User: The target is a DUF4398 domain-containing protein from Bacteroidota, possibly just one domain of it: MRPTILTLLFFSVTFVVKAQSSNCNMSVTYSEMAFETYKKAYKTSDQDEMTVLLKKAVEESEQASAYALICNCQIAKNYALNAVTFGKKATKESDISEAKKLSKQAMNMSLDVMTATPNCKQ

The starting binder is a nanobody: QVQLQESGGGLVQPGGSLRLSCAASGSTSGIILMGWYRQVPGKERELVATINRSGNTDFADSARGRFTISRGNAKNTVYLQMNNLKPEDTAVYYCWSITLGLDLYETWGQGTQVTVSS

The predicted pose of the binder on its target:
Amino acid sequence: MRPTILTLLFFSVTFVVKAQSSNCNMSVTYSEMAFETYKKAYKTSDQDEMTVLLKKAVEESEQASAYALICNCQIAKNYALNAVTFGKKATKESDISEAKKLSKQAMNMSLDVMTATPNCKQ
Amino acid sequence: QVQLQESGGGLVQPGGSLRLSCAASGSTSGIILMGWYRQVPGKERELVATINRSGNTDFADSARGRFTISRGNAKNTVYLQMNNLKPEDTAVYYCWSITLGLDLYETWGQGTQVTVSS
């Protein structure tokens, strides 16, 4: 009886992990900062403090949009630009209750940047 | 519209230094990010360094620790200080900016040659 040699074929499964660029990470970082700053604006009852916070948050959202463009993440770019739009409207709103609603909308857009960015193609 | 003008390129020996300058003119109030790309012939342009409106900077791994980016007094001029230059840094260097209008717009300079060679 000839011994049967069982040849085990090992298939190397190479996972191609698409490394997210540092620019996509910067978009997330600025959106996290913007989210926290819009949240502070939403919570304060001081209208002068709210205006300062909203202007800061708008700048943070602008930077998030720029880095999303650099990392070719169109969906995150659009969410960040929507946060800019809501933040700018909130800054111009004289009714504090309406400004808070707009600040909350900007918070939601900032969260959407963070959620969408890991799935972007570089 | 924004216009970008580079200067400061040239020939340098390995280990040497160069300082590139970029002056922005035109409708510059909407610029939210500026920086430098470089292009080796036959390759895609690659980002080297950025500086934002607040002065925060970022660098590609190949440039980190050797290059610095800064603004001039007028804030419409950006400098790239390149130290400890290597032959691999030989490229055309482009000044670049992002402007926020209704959407984001990129603007490019014409490029300046940097050659690192014995």

How does it sit?

Model: Its CDR loops lie against target helices, with each chain numbered sequentially. In CDR1, Ile32 meets target Glu62 and Gln63, and Leu33 rests on Tyr67. In CDR2, Thr50 hydrogen-bonds to target Tyr67, and Asn52 to Tyr30 and Gln63. CDR3 lays Trp96, Ile98, Leu100 and Leu104 along the target from Glu62 to Leu81, while its Asp103 pairs with Lys77. All structures and binding outcomes here are computed, not measured.

User: What does Asp58Leu do in CDR2?

Model: It ranks worse than the start. Aspartate only grazes target Met26 and Tyr67, whereas leucine packs against both, so the contacts don't explain the decline.

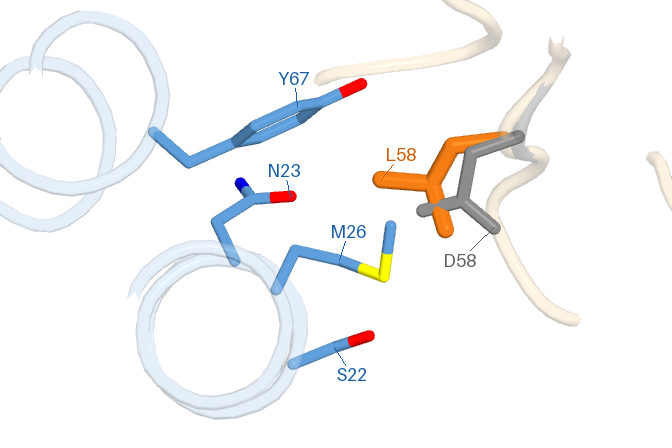
Asp58Leu near target Met26 and Tyr67, with the old binder laid onto the new pose; old side chains are gray, new ones orange and target residues blue. Only one of the repeated predictions is pictured each time, with dashes for its possible hydrogen bonds; the discussion ignores those that don't recur across predictions.

User: And Arg53Ser in CDR2, with Asp103Asn and Leu104Gln in CDR3?

Model: The calculation strongly disfavors them. Ser53 gains a hydrogen bond to target Gln63, but Asn103 loses the Lys77 salt bridge. Gln104 hydrogen-bonds to target Ser65 and keeps Leu69, giving up leucine's packing on Lys77 and Leu81. Polar bonds may be poor compensation for that hydrophobic cover.

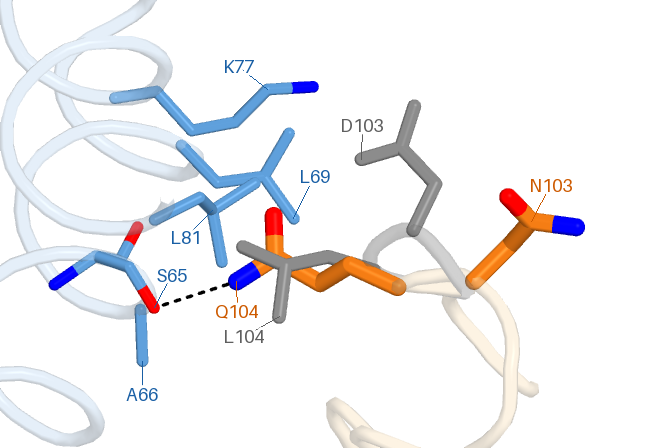
Leu104Gln and Asp103Asn beside target Ser65, Lys77 and Leu81.

User: What about Ile32Tyr, Asn52Tyr and Asn56Phe?

Model: This trial ranks far worse, and no reliable pose emerges. Ile32 and Asn52 already sit close against target Gln63, so aromatic rings may crowd the site.

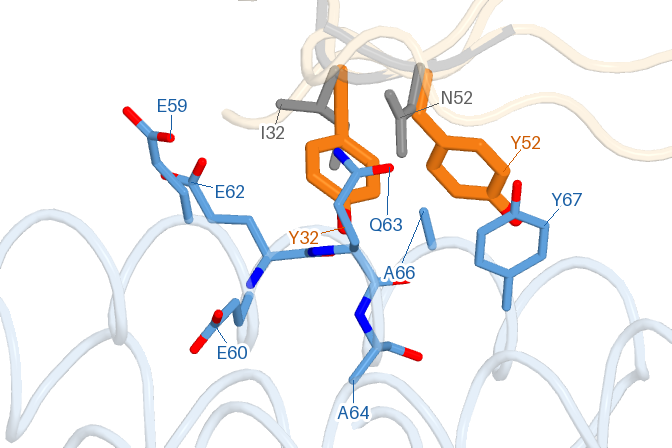
Ile32Tyr and Asn52Tyr, overlaid on the earlier pose near target Glu62 and Gln63.

User: How do Leu33Ile, Ser54Arg and Asp58Leu fare?

Model: They rank better and become the running best. Ile33 adds target Ala66 to the Tyr67 contact. Where serine hardly reached the target, Arg54 lies on Tyr30 and forms salt bridges with Glu59 and Glu60. Leu58 settles on target Ser22 and Asn23, while the binder's Thr50 hydrogen bond and Asp103 salt bridge disappear. Matching arginine to an acidic patch plausibly helps, though it isn't tested alone.

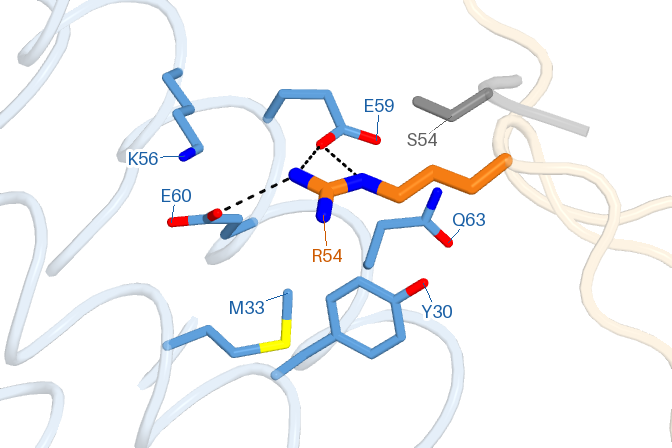
Ser54Arg beside target Tyr30, Glu59 and Glu60.

User: What comes of Asn56Leu, Leu58Lys and Leu104Arg?

Model: They rank much worse, leaving the binder's placement uncertain. Asn56's hydrogen bond to target Tyr30 is sacrificed, and two packing leucines become charged. Arg104 might be repelled by target Lys77.

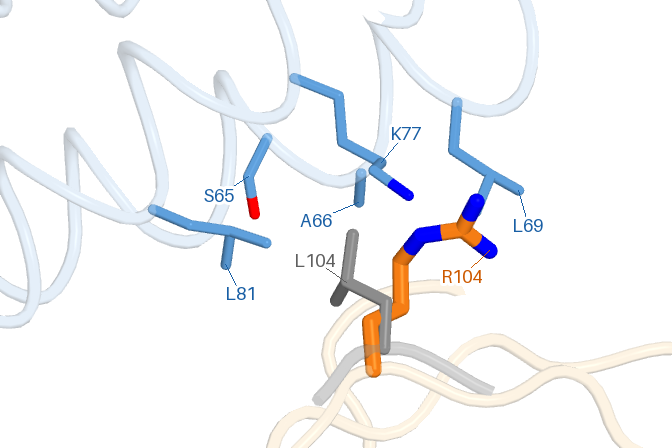
Leu104Arg, overlaid on the earlier pose near target Leu69 and Lys77.

User: And Ile98Arg, Leu100Lys and Glu106Lys, all in CDR3?

Model: These are heavily disfavored by the calculation, which finds no dependable pose. In the running best, Ile98 covers target Ala66, Leu69 and Ile70, Leu100 touches Glu62, and Glu106 touches Leu69. Burying a charge on that largely nonpolar surface is probably costly.

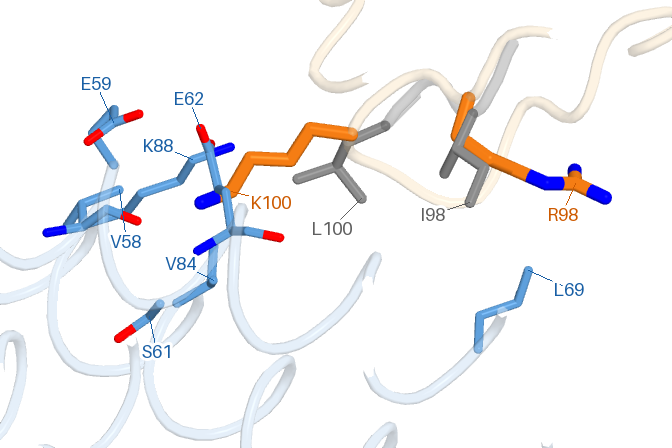
Ile98Arg and Leu100Lys, overlaid on the earlier pose near target Glu62 and Leu69.

User: What about Asn52Lys, Ile98Glu and Asp103Lys?

Model: The ranking is far worse, with no convincing pose. Lysine may be too long to reproduce Asn52's hydrogen bonds to target Tyr30 and Tyr67, and Glu98 again brings charge to the nonpolar patch. Asp103 has little contact to lose.

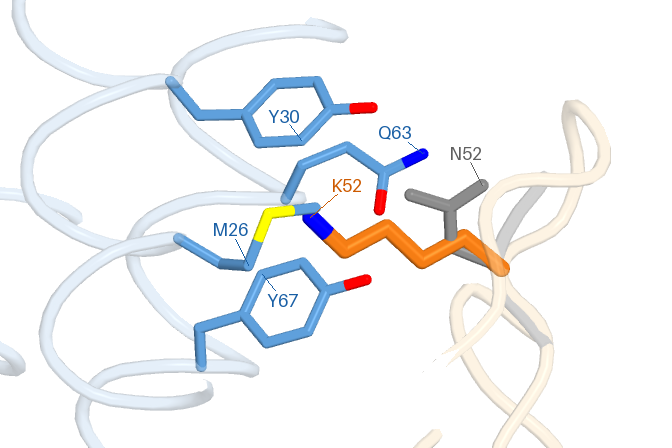
Asn52Lys, overlaid on the earlier pose near target Tyr30 and Tyr67.

User: How do Arg54Ser, Asn56Val and Thr99Val compare?

Model: They rank about level, so the running best stays. Ser54 trades the salt bridges for a hydrogen bond to target Gln63, and Val56 exchanges a Tyr30 hydrogen bond for packing on Met26. Binder position 99 makes no lasting contact either way.

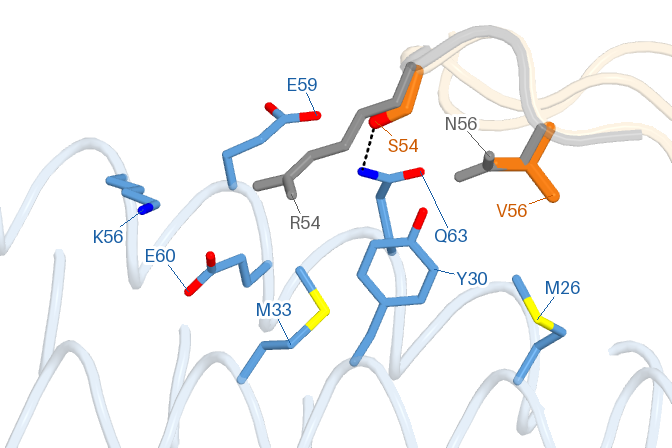
Arg54Ser and Asn56Val near target Met26, Tyr30, Glu59 and Glu60.

User: And Asn56Val alone?

Model: The calculation favors it, and it is carried forward. Valine again leaves target Tyr30 for Met26, a natural partner for a small hydrophobic side chain. This suggests that the previous trial's other edits cancel its benefit, most plausibly by removing Arg54's salt bridges.

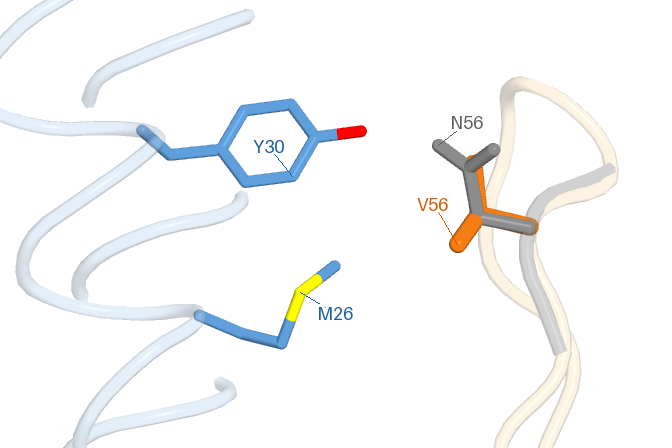
Asn56Val beside target Met26 and Tyr30.

User: What happens with Asn52Trp, Leu100His and Leu104Phe?

Model: The variant ranks far worse and cannot be placed with confidence. Asn52 now hydrogen-bonds to target Tyr30, Gln63 and Tyr67, a network tryptophan is unlikely to preserve. Rings may also fit poorly where the CDR3 leucines sit.

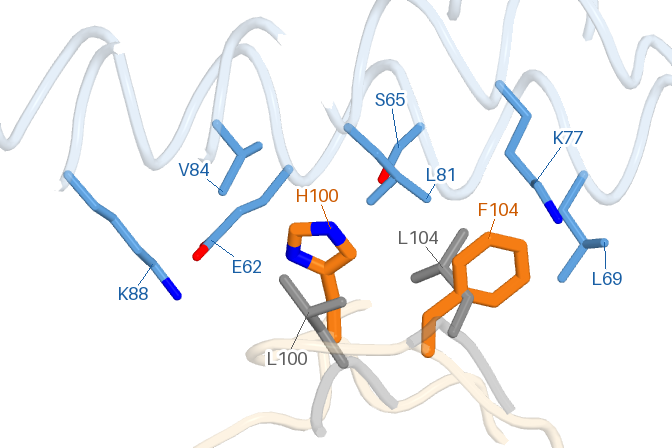
Leu104Phe and Leu100His, overlaid on the earlier pose near target Glu62, Leu69 and Leu81.

User: What about Ile32Met, Leu100Ile and Leu104Val?

Model: They are sharply disfavored by the calculation. Met32 keeps its packing and Ile100 adds target Leu81, but the shorter Val104 misses Lys77. Binder Asn52 also loses Gln63, and Arg53 loses a salt bridge that it makes with target Glu62 in the running best. Even conservative swaps seem able to unsettle another loop.

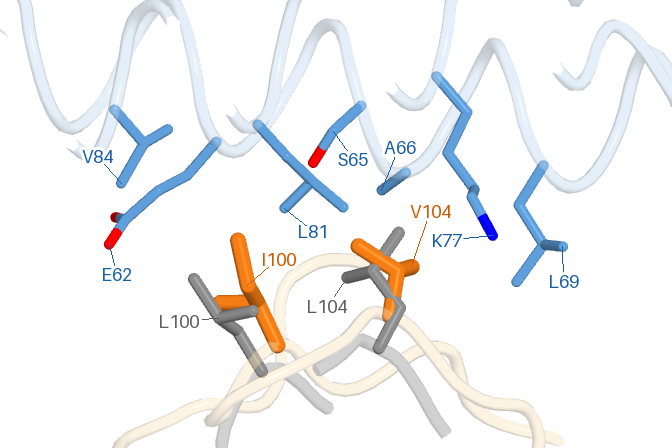
Leu104Val and Leu100Ile near target Glu62, Lys77 and Leu81.

User: And Arg54Asn, Leu58Arg and Leu104Val?

Model: Together they rank much worse. Asn54 hydrogen-bonds to target Tyr30 and Gln63, and Arg58 to Ser22 and Asn23, but the salt bridges to Glu59 and Glu60 vanish. Val104 picks up target Ala66 while losing Ser65 and Leu81, so it may be too short to span leucine's site.

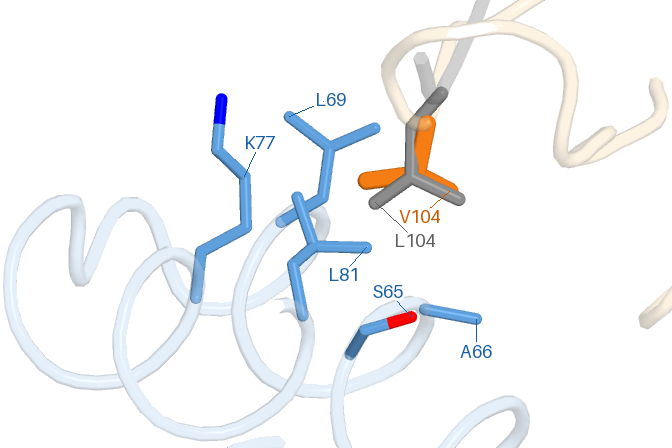
Leu104Val among target Ser65, Ala66, Leu69, Lys77 and Leu81.

User: What do Ile33Val, Trp96Arg and Leu104Pro give?

Model: A far worse ranking, without a trustworthy pose. Ile33 and Trp96 both cover target Ile70, which a smaller residue and a charged one would probably do less well. Proline could also distort CDR3.

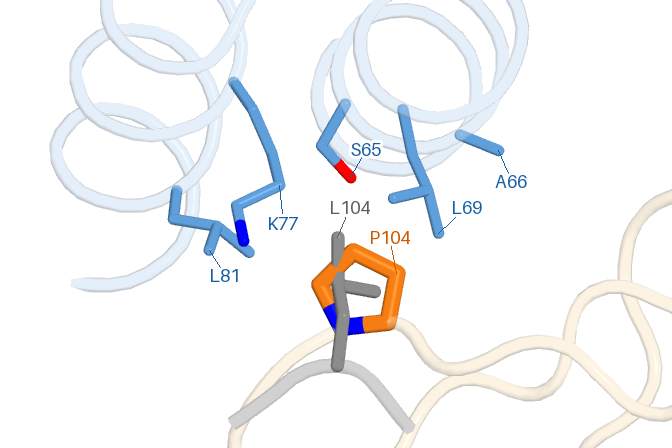
Leu104Pro beside target Leu69 and Leu81.

User: How does Arg53Tyr do by itself?

Model: It ranks far worse. The salt bridge to target Glu62 gives way to a glancing contact with Gln63, and neighboring Arg54 loses its Tyr30 packing and Glu60 salt bridge. The positive charge appears to help anchor CDR2.

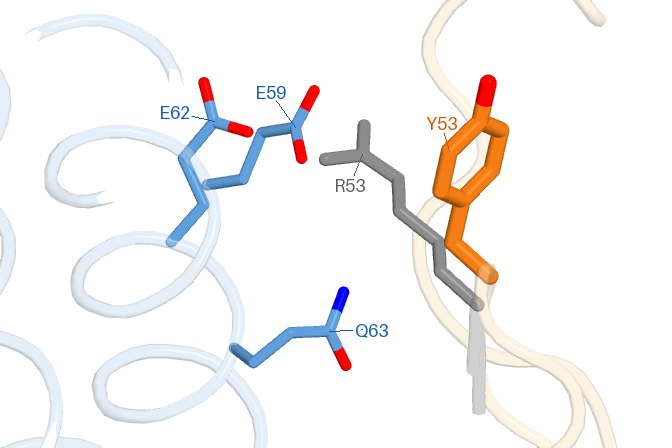
Arg53Tyr near target Glu59, Glu62 and Gln63.

User: And Ile32Val, Asn52Gly and Asp103Glu?

Model: The calculation disfavors them by a wide margin. Val32 no longer reaches target Ala66, Gly52 forfeits asparagine's hydrogen bonds, and Glu103 finds no steady partner. Binder Thr50 regains Tyr67, but Arg54 loses its Glu60 salt bridge. Trimming these side chains probably loosens the fit.

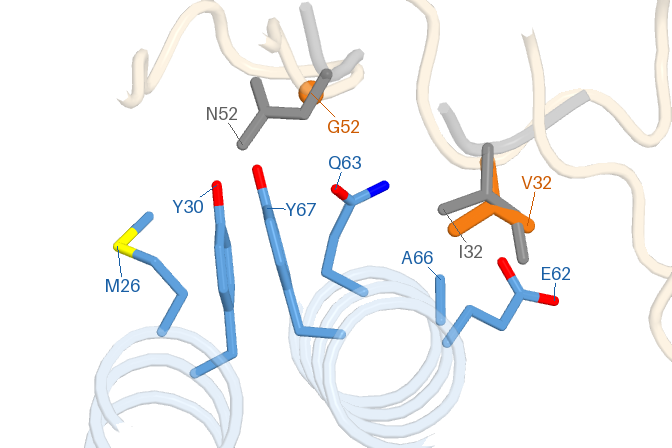
Ile32Val and Asn52Gly near target Tyr30, Gln63, Ala66 and Tyr67.

User: What about Asn52Ser, Ile98Met and Glu106Ser?

Model: They rank far worse, and the pose is unresolved. Serine may be too short for Asn52's partners, and flexible methionine may fit target Ala66, Leu69 and Ile70 less snugly than isoleucine. Glu106 only skims Leu69 beforehand.

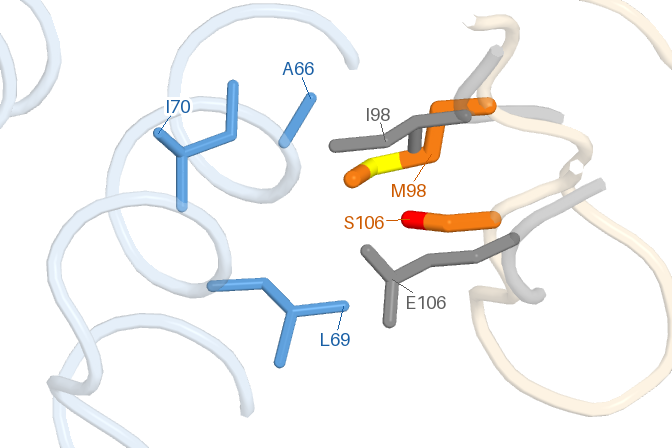
Ile98Met and Glu106Ser, overlaid on the earlier pose near target Ala66, Leu69 and Ile70.

User: How do Met34Thr, Asn52Asp and Tyr105Glu fare?

Model: They are favored by the calculation and become the running best. Asp52, nearly asparagine's shape, keeps the hydrogen bonds to target Tyr30 and Tyr67 and now packs against both, though the Gln63 hydrogen bond goes. A carboxylate accepts bonds well from tyrosine hydroxyls. Binder positions 34 and 105 make no steady target contact before or after, but could contribute indirectly.

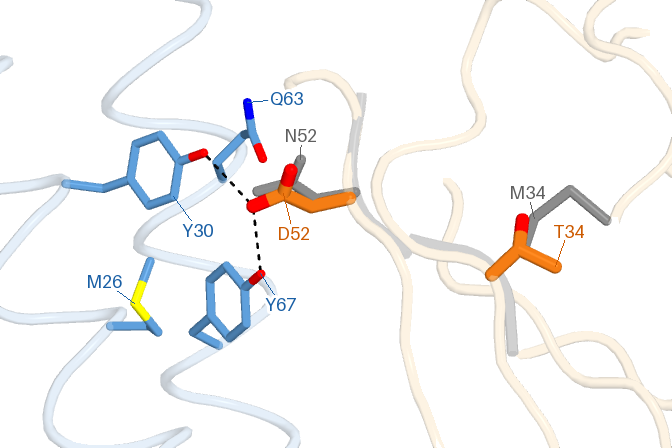
Asn52Asp and Met34Thr, with target Tyr30, Gln63 and Tyr67.

User: And Arg53Tyr on this background?

Model: It ranks worse. Tyrosine now packs on target Tyr30, Glu59 and Gln63, but the Glu62 salt bridge is lost, as is Arg54's to Glu59. The added packing apparently cannot replace those charge pairs.

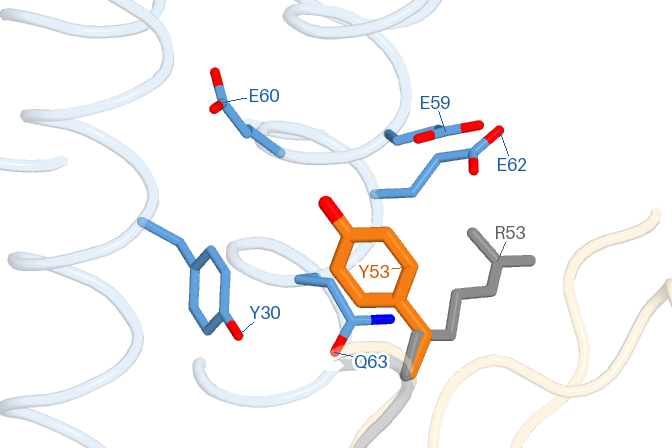
Arg53Tyr near target Tyr30, Glu59, Glu62 and Gln63.

User: Which design is best overall?

Model: The one carrying Leu33Ile, Met34Thr, Asn52Asp, Ser54Arg, Asn56Val, Asp58Leu and Tyr105Glu. It ranks far better than the start, with a confidently predicted interface: QVQLQESGGGLVQPGGSLRLSCAASGSTSGIIITGWYRQVPGKERELVATIDRRGVTLFADSARGRFTISRGNAKNTVYLQMNNLKPEDTAVYYCWSITLGLDLEETWGQGTQVTVSS

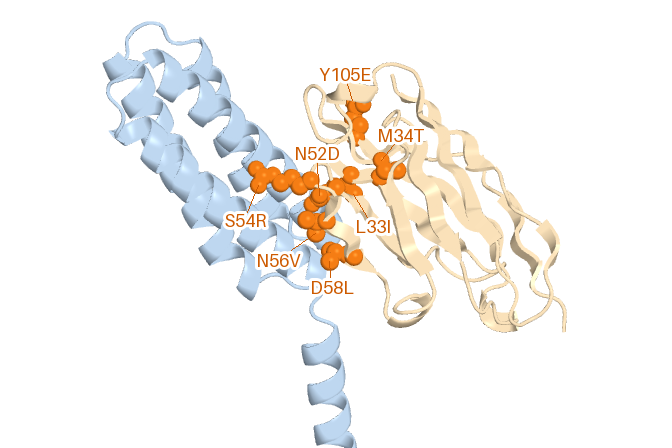
The final complex, with the target pale blue, the binder pale orange and side chains that differ from the start as orange spheres.

User: What does this target want from a binder?

Model: The predictions favor a charged and polar center flanked by hydrophobic packing. In CDR2, that means Arg53 and Arg54 facing target Glu59, Glu60 and Glu62, an aspartate or asparagine at 52 between Tyr30 and Tyr67, and Val56 on Met26. Leu58 is retained, though it is disfavored when tried alone.

Binder Ile32, Ile33, Trp96 and Ile98 cover the target's stretch from Glu62 to Ile70, Leu100 rests on Glu62, and Leu104 spans Ser65, Leu69, Lys77 and Leu81.

The predictions argue against tyrosine at 53, bulky or tiny residues at 52, charge at 96 or 98, and replacing Leu104. Only the first is tested in isolation, so the others are inferences from combined edits.